Target, a CHAD domain-containing protein from Desulfosarcina ovata subsp. sediminis: MATDEITETRQRLRQLSSLSKQSWIDKKLRADLHEMRFRKAIKLALLMLQRRLESGVDGPFDPVISRKLDAISVLLND

Starting antibody Fv: VH: QVQLVQSGAEVKKPGASVKVSCKASGYTFILYRIHWVRQAPGQRPEWMGWINPIDGDTKYSQKFQDRVNLTRDTSASTVFMELINLRFEDTAIYYCIRYSPSQPWGQGTLVTVSS VL: EIVLTQSPLSLPVTLGQPASISCRSSQDLTDDDGNSNLNWFQQRPGQSPRRLIYKQTNRVSGVPDRFSGSGSGTDFTLRISRVEAEDIGVYYCMQDLQDPWTFGQGTRLEIK

A model of the two together, with the target as the first chain:
């Protein structure tokens, strides 16, 4: 059974949250985990918005906002 | 106004590859998945797969999974469909589609596979 | 994969008269939210397909109200209340409940 992208991203986000709370991680690793969590949280929000728009909720189009969202997506995948 | 503009028609020999582009405009590129469908002359449309522009994730029809590759360039608002090891039966019009209730389609790209 | 079977495959009609096209699915198309994921497409000669109806009964914005969808579970109908000359073309049902999307064979609508 295939798990959808939102469910997978939520699961990964929970895993990252659990790891970030472990007492054995150092400051550097903790900062890296927080950045990973932040990226996954933004990706999750984008995926949820996408599902809503695909299912029949029209979103507004603003070229300035649109360019910023696209740039955020590029950064999330670097 | 939403538009999906595809690259021009291609004539290819068996065994070659083709890469079709689909440039999106008039909406926020990452907020909708792009599907690809082909239609051979006189036949029903046939689904090939989708790409999610958010992260480049893809899903392919089992029929095509060994021969199709979907990619995107977010800065250019463009998706690409590559089909390799072309056969005569791959002769079709290839369409990109923004998945949404209105479901805009590109104008189509005729790929002809001929000796 | 889900098989869709359309009837009739050829449908000659008189302008101004109603037309009906049937689509039968090999599986129930109802999703977890209770929606039937059956769509209707129109393909005019020389054009790309255009979605008319999504989720069984919802008209896409800009589609004339003479087009309506009905049905349940596995049996679906597209109805055109008064056929106009611009309605000539091929009509497909399509399911997007699951990947791969699948289409019916098509129904060619012709004017007598």
């Amino acid at each position: 059974m295939a798990t959808d992208e939102i469910t997978e991203t939520r699961q990964r986000l929970r895993q990252l949250s659990s790891l970030s709370k472990q007492s054995w991680i150092d400051k550097k690793l903790r900062a890296d985990l927080h950045e990973m969590r932040f990226r996954k949280a933004i990706k999750l929000a984008l995926l949820m918005l996408q599902r809503r728009l695909e299912s029949g909720v029209d979103g507004p189009f603003d070229p300035v906002i649109s360019r910023k969202l696209d740039a955020i997506s590029v950064l999330l995948n670097d | 106004q939403v538009q999906l503009v595809q690259s021009g028609a291609e004539v290819k020999k068996p065994g070659a590859s083709v890469k079709v582009s689909c440039k999106a405009s008039g909406y926020t590129f990452i907020l909708y998945r792009i599907h690809w469908v082909r239609q051979a002359p006189g036949q029903r449309p046939e689904w090939m797969g989708w790409i999610n522009p958010i992260d480049g994730d893809t899903k392919y029809s089992q029929k095509f999974q060994d021969r199709v590759n979907l990619t995107r360039d977010t800065s250019a608002s463009t998706v690409f469909m590559e089909l390799i090891n072309l056969r005569f039966e791959d002769t079709a019009i290839y369409y990109c589609i923004r998945y949404s209730p209105s479901q805009p389609w590109g104008q189509g790209t005729l790929v002809t596979v001929s000796s | 994969e889900i098989v869709l079977t359309q009837s009739p495959l050829s449908l000659p009609v008189t302008l101004g008269q109603p037309a009906s096209i049937s689509c039968r699915s090999s599986q129930d198309l109802t999703d977890d939210d209770g929606n039937s994921n059956l769509n209707w497409f129109q393909q005019r000669p020389g054009q790309s397909p255009r979605r008319l109806i999504y989720k069984q009964t919802n008209r896409v914005s800009g589609v004339p109200d003479r087009f309506s969808g009905s049905g349940s579970g596995t049996d679906f109908t597209l109805r055109i209340s008064r056929v106009e000359a611009e309605d000539i073309g091929v009509y497909y049902c399509m399911q997007d409940l699951q990947d791969p999307w699948t289409f019916g064979q098509g129904t060619r609508l012709e004017i007598k």

The site is mostly helical. Leu46, Leu47, Leu49, Leu53 and Leu69 offer hydrophobic surface among charged residues such as Glu5, Lys43 and Glu54, beside a loop carrying Gly56 and Phe61. The antibody meets it mainly through its three heavy-chain loops, CDR-H1 to CDR-H3.

H: and L: mark the heavy and light chains, each numbered sequentially, and unprefixed residues belong to the target. Every structure and outcome here is computed, with nothing measured. Each trial is compared with the parent sequence, the best design so far.

Problem 1. What happens on mutating H:arginine 33 to aspartate, H:isoleucine 54 to leucine, H:aspartate 55 to glutamate and H:aspartate 57 to asparagine?

Solution. Predicted affinity decreases sharply, and the parent sequence stays. No reliable complex emerges. H:Arg33 in CDR-H1 forms a salt bridge with Glu54 in the parent, so an aspartate there plausibly turns attraction into repulsion, though the CDR-H2 mutations may contribute.

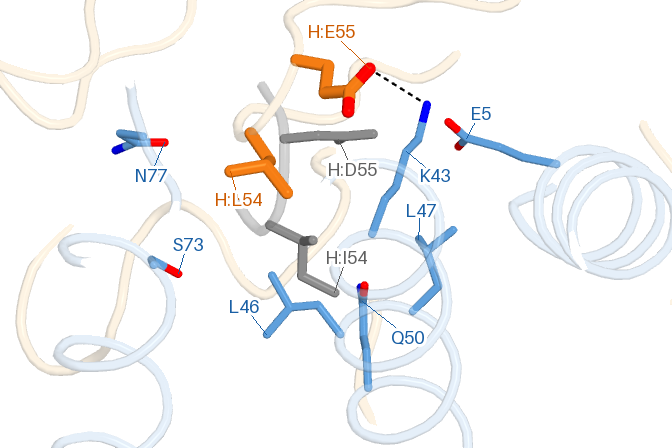
H:Ile54 to leucine and H:Asp55 to glutamate near Lys43, Leu46 and Leu47, with old side chains gray, new ones orange and target residues blue. Here and below, any dashes link polar atoms that lie close in one sampled model; a bond that most other predictions lack is treated as absent in the text.

Problem 2. What about H:isoleucine 54 to leucine, H:aspartate 55 to glutamate, H:aspartate 57 to valine and H:tyrosine 99 to phenylalanine?

Solution. Predicted affinity barely moves, so nothing is adopted. H:Leu54 keeps Leu46 and Leu47 but loses Gln50. H:Glu55 adds a salt bridge to Lys40 yet remains near the like-charged Glu5, while H:Val57 removes a charge beside Glu5. H:Phe99 in CDR-H3 still rests on Glu54. These changes may be mild or may cancel.

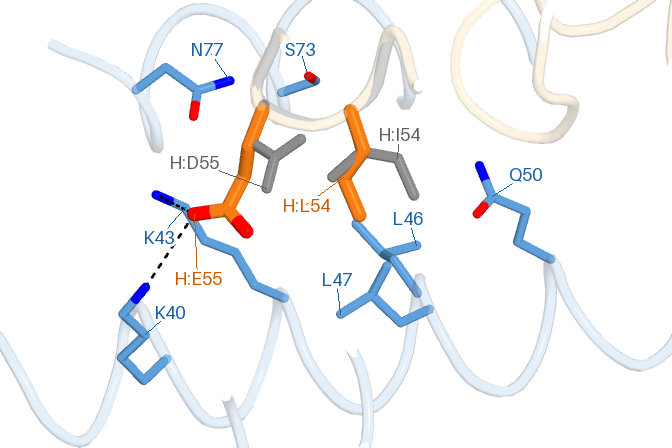
H:Ile54 to leucine and H:Asp55 to glutamate, with Lys40, Lys43, Leu46 and Leu47.

Problem 3. How do H:leucine 31 to valine, H:tyrosine 32 to arginine, H:arginine 33 to histidine and H:tyrosine 99 to alanine fare?

Solution. The variant underperforms badly in silico and is dropped. H:Val31 no longer reaches Leu49, and H:His33 hydrogen-bonds to Glu5 and Glu54 without a salt bridge. H:Ala99 still touches Glu54, and H:Arg32 bonds to the backbone of Leu53 and Val57. The new hydrogen bonds apparently cannot repay the lost packing and charge pairing.

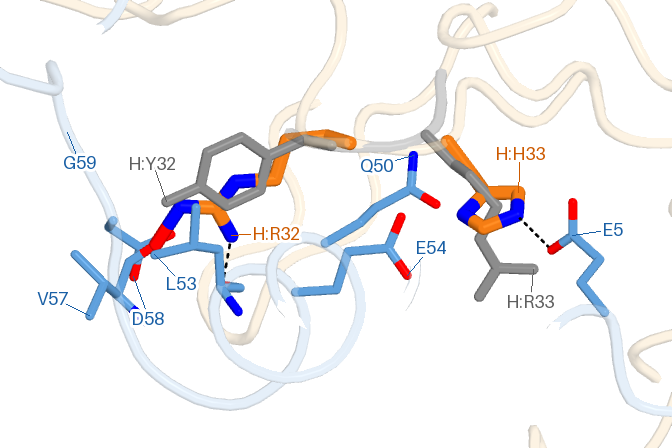
H:Tyr32 to arginine and H:Arg33 to histidine, with Glu5, Leu53, Glu54 and Val57.

Problem 4. What follows from H:phenylalanine 29 to leucine, H:leucine 31 to valine, H:tyrosine 32 to asparagine and H:aspartate 57 to asparagine?

Solution. A large decrease in predicted affinity leaves the parent sequence in place. The pose shifts: H:Leu29 reaches Leu69 and H:Val31 gains Gln50, but H:Asn32 trades Leu53 for Glu54, and H:Thr28 loses Ser66 and Leu69. Shrinking several CDR-H1 side chains may unseat the loop.

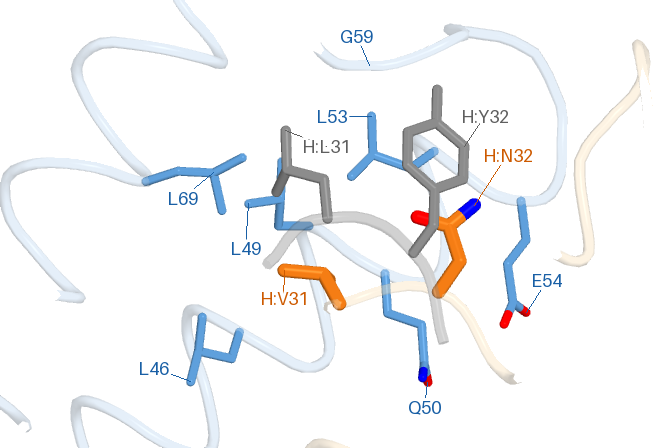
H:Leu31 to valine and H:Tyr32 to asparagine, with Leu49, Gln50, Leu53 and Glu54.

Problem 5. What is the effect of H:tyrosine 27 to serine, H:isoleucine 30 to methionine, H:leucine 31 to alanine and H:arginine 33 to threonine?

Solution. Predicted affinity decreases steeply, and the set is discarded. The variant cannot be placed with confidence. Alanine probably cannot replace H:Leu31 against Leu49 and Leu53, and threonine cannot form the Glu54 salt bridge.

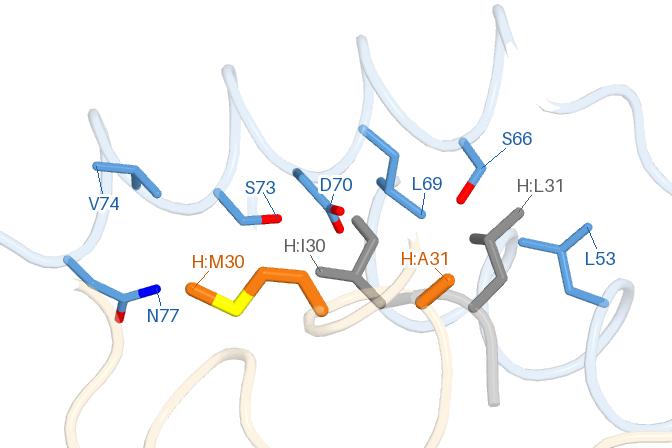
H:Ile30 to methionine and H:Leu31 to alanine, with Leu53, Leu69, Asp70 and Ser73.

Problem 6. How does the design respond to H:glycine 26 to lysine, H:tyrosine 27 to proline, H:leucine 31 to valine and H:tyrosine 32 to leucine?

Solution. It underperforms heavily in silico, so the parent sequence stands. With no dependable pose, the cause is uncertain. Proline could distort CDR-H1, and both residues lying against Leu53 become smaller.

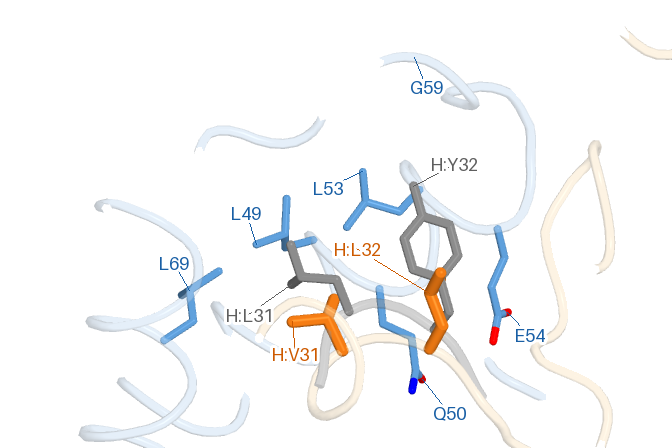
H:Leu31 to valine and H:Tyr32 to leucine, with Leu49 and Leu53.

Problem 7. What comes of H:glycine 26 to tyrosine and H:proline 101 to valine?

Solution. Predicted affinity increases, and this becomes the parent sequence. H:Gly26 only grazes Phe61, whereas tyrosine packs against that aromatic side chain. In CDR-H3, H:Val101 adds Ser55 to proline's contact with Gly56. Either addition could account for the gain.

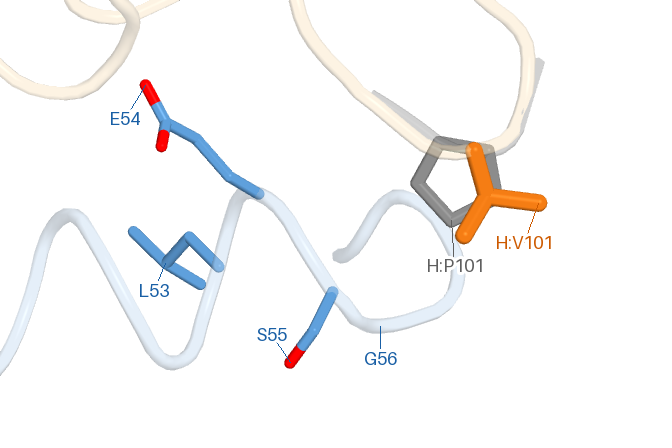
H:Pro101 to valine, with Ser55 and Gly56.

Problem 8. What about H:tyrosine 26 to valine, H:tyrosine 99 to histidine, H:valine 101 to threonine and H:serine 102 to alanine?

Solution. The variant ties with the parent sequence in silico and is not kept. H:Val26 still meets Phe61, suggesting a ring is optional, and H:His99 still meets Glu54. H:Thr101 swaps packing for a hydrogen bond to the Gly56 backbone, while H:Ala102 loses serine's bond to Asp58.

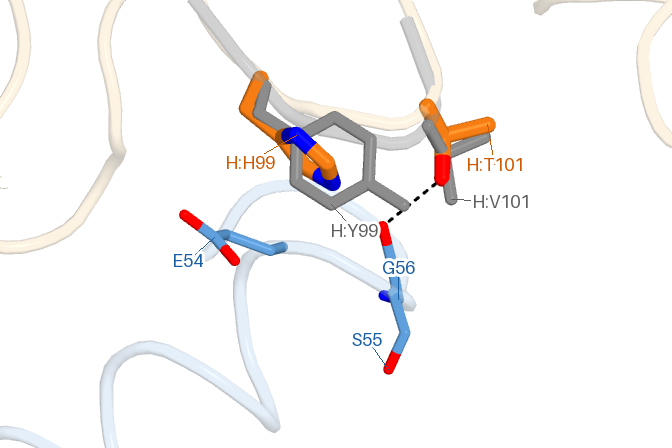
H:Val101 to threonine and H:Tyr99 to histidine, with Glu54, Ser55 and Gly56.

Problem 9. How do H:leucine 31 to phenylalanine, H:isoleucine 54 to leucine, H:aspartate 55 to serine and H:tyrosine 99 to phenylalanine perform?

Solution. Together they outperform the parent sequence in silico, and all carry forward. H:Phe31 extends beyond Leu49 and Leu53 to Leu46, Gln50 and Leu69. H:Ser55 gives up the Lys43 salt bridge but replaces repulsion from Glu5 with a hydrogen bond. These seem the likelier contributors, since H:Leu54 and H:Phe99 also appear in the neutral trial 2.

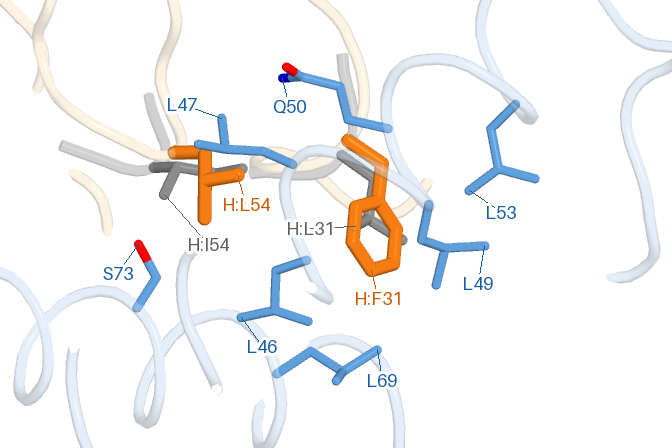
H:Ile54 to leucine and H:Leu31 to phenylalanine, with Leu46, Leu47, Leu49, Leu53 and Leu69.

Problem 10. What happens with H:phenylalanine 31 to leucine, H:tyrosine 32 to histidine, H:aspartate 57 to valine and H:glutamine 103 to methionine?

Solution. Predicted affinity increases, making this the parent sequence. H:Val57 touches Glu5 without aspartate's repulsion, a plausible benefit, although trial 2 includes it without a net gain. H:Leu31 relinquishes Leu46 and Leu69, H:His32 keeps Leu53 but leaves Glu54, and H:Ile30 regains a backbone hydrogen bond to Asp70. H:Met103 makes no lasting contact, so its role is unexplained.

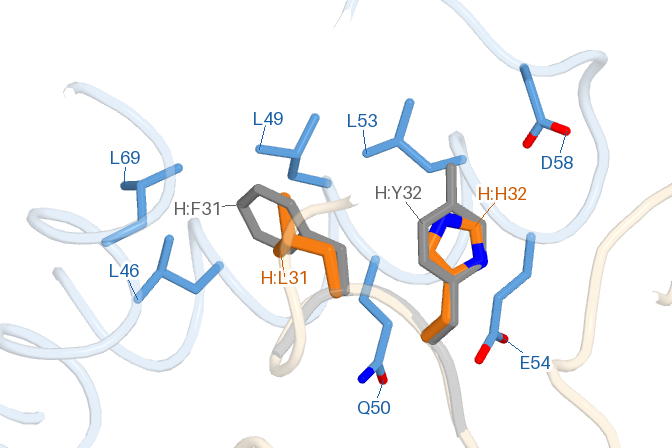
H:Phe31 to leucine and H:Tyr32 to histidine, with Leu46, Leu49, Leu53 and Leu69.

Problem 11. What results from H:tyrosine 26 to glycine, H:leucine 54 to isoleucine, H:serine 55 to aspartate and H:valine 101 to proline?

Solution. Predicted affinity decreases, and these reversions are rejected. Packing on Phe61 fades, H:Pro101 exchanges Val57 for Ser55, and H:Asp55 again crowds Glu5 with negative charge. Recovering the Lys43 salt bridge and the Gln50 contact of H:Ile54 apparently does not compensate.

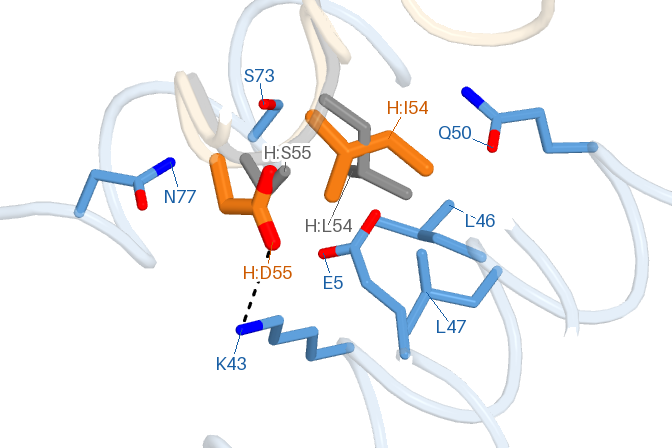
H:Leu54 to isoleucine and H:Ser55 to aspartate, with Glu5, Lys43 and Gln50.

Problem 12. How about H:tyrosine 26 to serine, H:phenylalanine 29 to leucine, H:isoleucine 30 to valine and H:leucine 31 to aspartate?

Solution. The variant underperforms by a wide margin in silico and is set aside. No trustworthy pose is found. H:Asp31 would bury a charge against Leu49 and Leu53, and H:Ser26 offers Phe61 little hydrophobic surface. Both are likely costs.

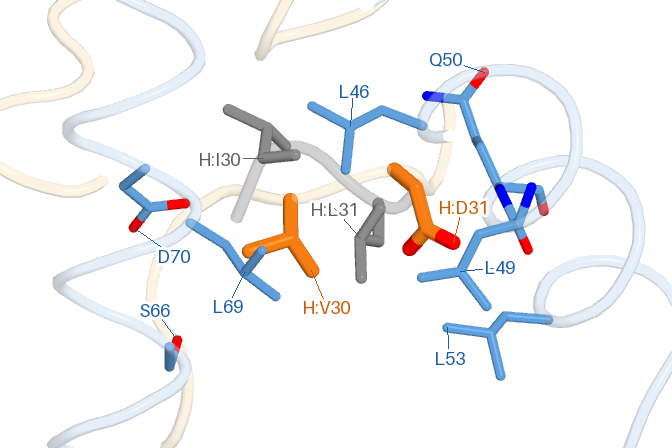
H:Leu31 to aspartate and H:Ile30 to valine, laid onto the parent's pose, with Leu49, Leu53 and Asp70.

Problem 13. What is the effect of H:tyrosine 26 to glycine, H:histidine 32 to tyrosine, H:leucine 54 to isoleucine and H:valine 57 to aspartate?

Solution. Predicted affinity decreases greatly, so the parent sequence remains. H:Tyr32 adds Glu54, but Phe61 is again barely touched and H:Asp57 restores a like charge beside Glu5. H:Ile54 gains Gln50 while losing the backbone hydrogen bond to Asn77. The resemblance to trial 11 points toward Phe61 and Glu5 without isolating either.

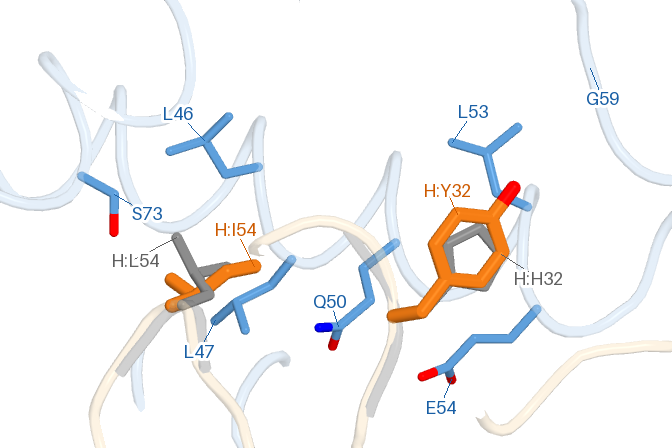
H:Leu54 to isoleucine and H:His32 to tyrosine, with Leu46, Gln50, Leu53 and Glu54.

Problem 14. What follows from H:arginine 33 to serine and H:serine 100 to leucine?

Solution. The pair underperforms severely in silico and is not retained. The complex cannot be modelled reliably. H:Ser100 only brushes Glu54 and Asp58, making the lost H:Arg33 salt bridge the main suspect, though leucine's bulk could also interfere.

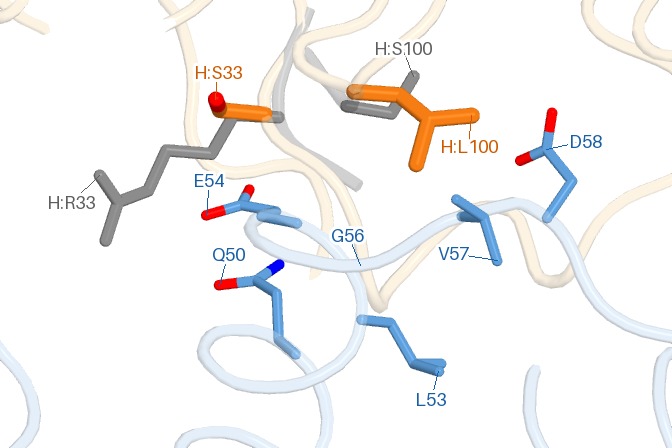
H:Arg33 to serine and H:Ser100 to leucine, laid onto the parent's pose, with Glu54 and Asp58.

Problem 15. How do H:threonine 28 to methionine, H:isoleucine 30 to serine, H:histidine 32 to tyrosine and H:asparagine 52 to threonine fare?

Solution. Predicted affinity decreases substantially, leaving the parent sequence unchanged. H:Met28 keeps its packing but loses the hydrogen bond to Ser66. H:Ser30 bonds to Asp70 but stops packing against it and Ser73, and H:Thr52 loses asparagine's bonds to Glu5 and Gln50. These losses probably outweigh the contact H:Tyr32 adds with Glu54.

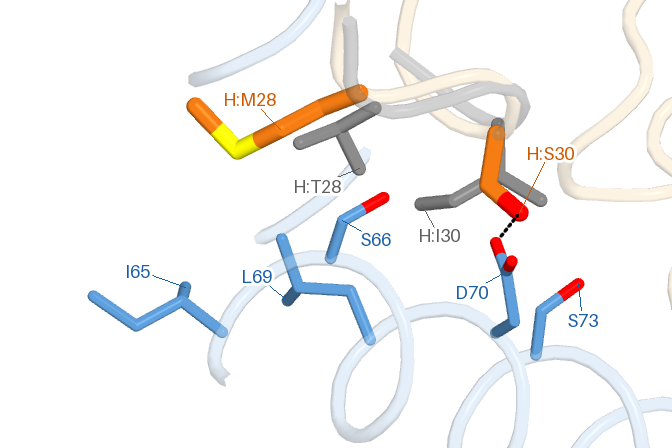
H:Thr28 to methionine and H:Ile30 to serine, with Ser66, Leu69, Asp70 and Ser73.

The best design comes from trial 10 and far outperforms the start in silico, with a confidently modelled interface.

Final sequence: VH: QVQLVQSGAEVKKPGASVKVSCKASYYTFILHRIHWVRQAPGQRPEWMGWINPLSGVTKYSQKFQDRVNLTRDTSASTVFMELINLRFEDTAIYYCIRFSVSMPWGQGTLVTVSS VL: EIVLTQSPLSLPVTLGQPASISCRSSQDLTDDDGNSNLNWFQQRPGQSPRRLIYKQTNRVSGVPDRFSGSGSGTDFTLRISRVEAEDIGVYYCMQDLQDPWTFGQGTRLEIK

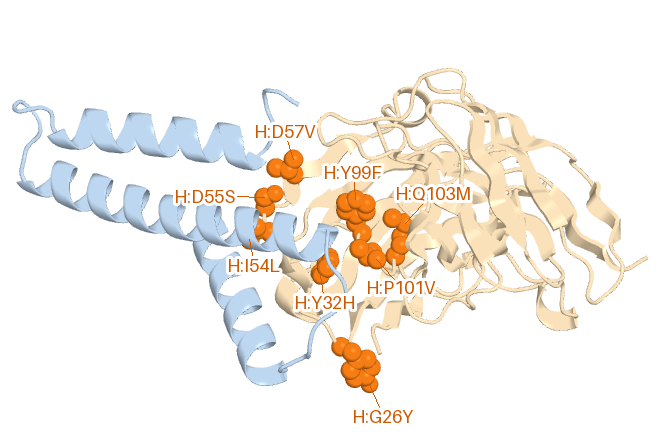
The final complex, with the target pale blue, the binder pale orange and side chains that differ from the start as orange spheres.

Because mutations always come in groups, what this target wants is inferred from patterns. The predictions favor a hydrophobic center, with leucine or phenylalanine at H:31 against Leu49 and Leu53, H:Leu54 against Leu46 and Leu47, and H:Ile30 against Asp70 and Ser73. Around it they favor H:Arg33 paired with Glu54, hydrogen bonds from H:Thr28 and H:Asn52, and uncharged residues facing Glu5, such as H:Ser55 and H:Val57. At the edges, they favor tyrosine or perhaps valine at H:26 against Phe61, H:His32 on Leu53, and valine or perhaps threonine at H:101 beside Gly56.

The predictions argue against replacing H:Arg33 or H:Ile30, putting a small or charged residue at H:31, and placing acidic side chains beside Glu5, even for a salt bridge to Lys43.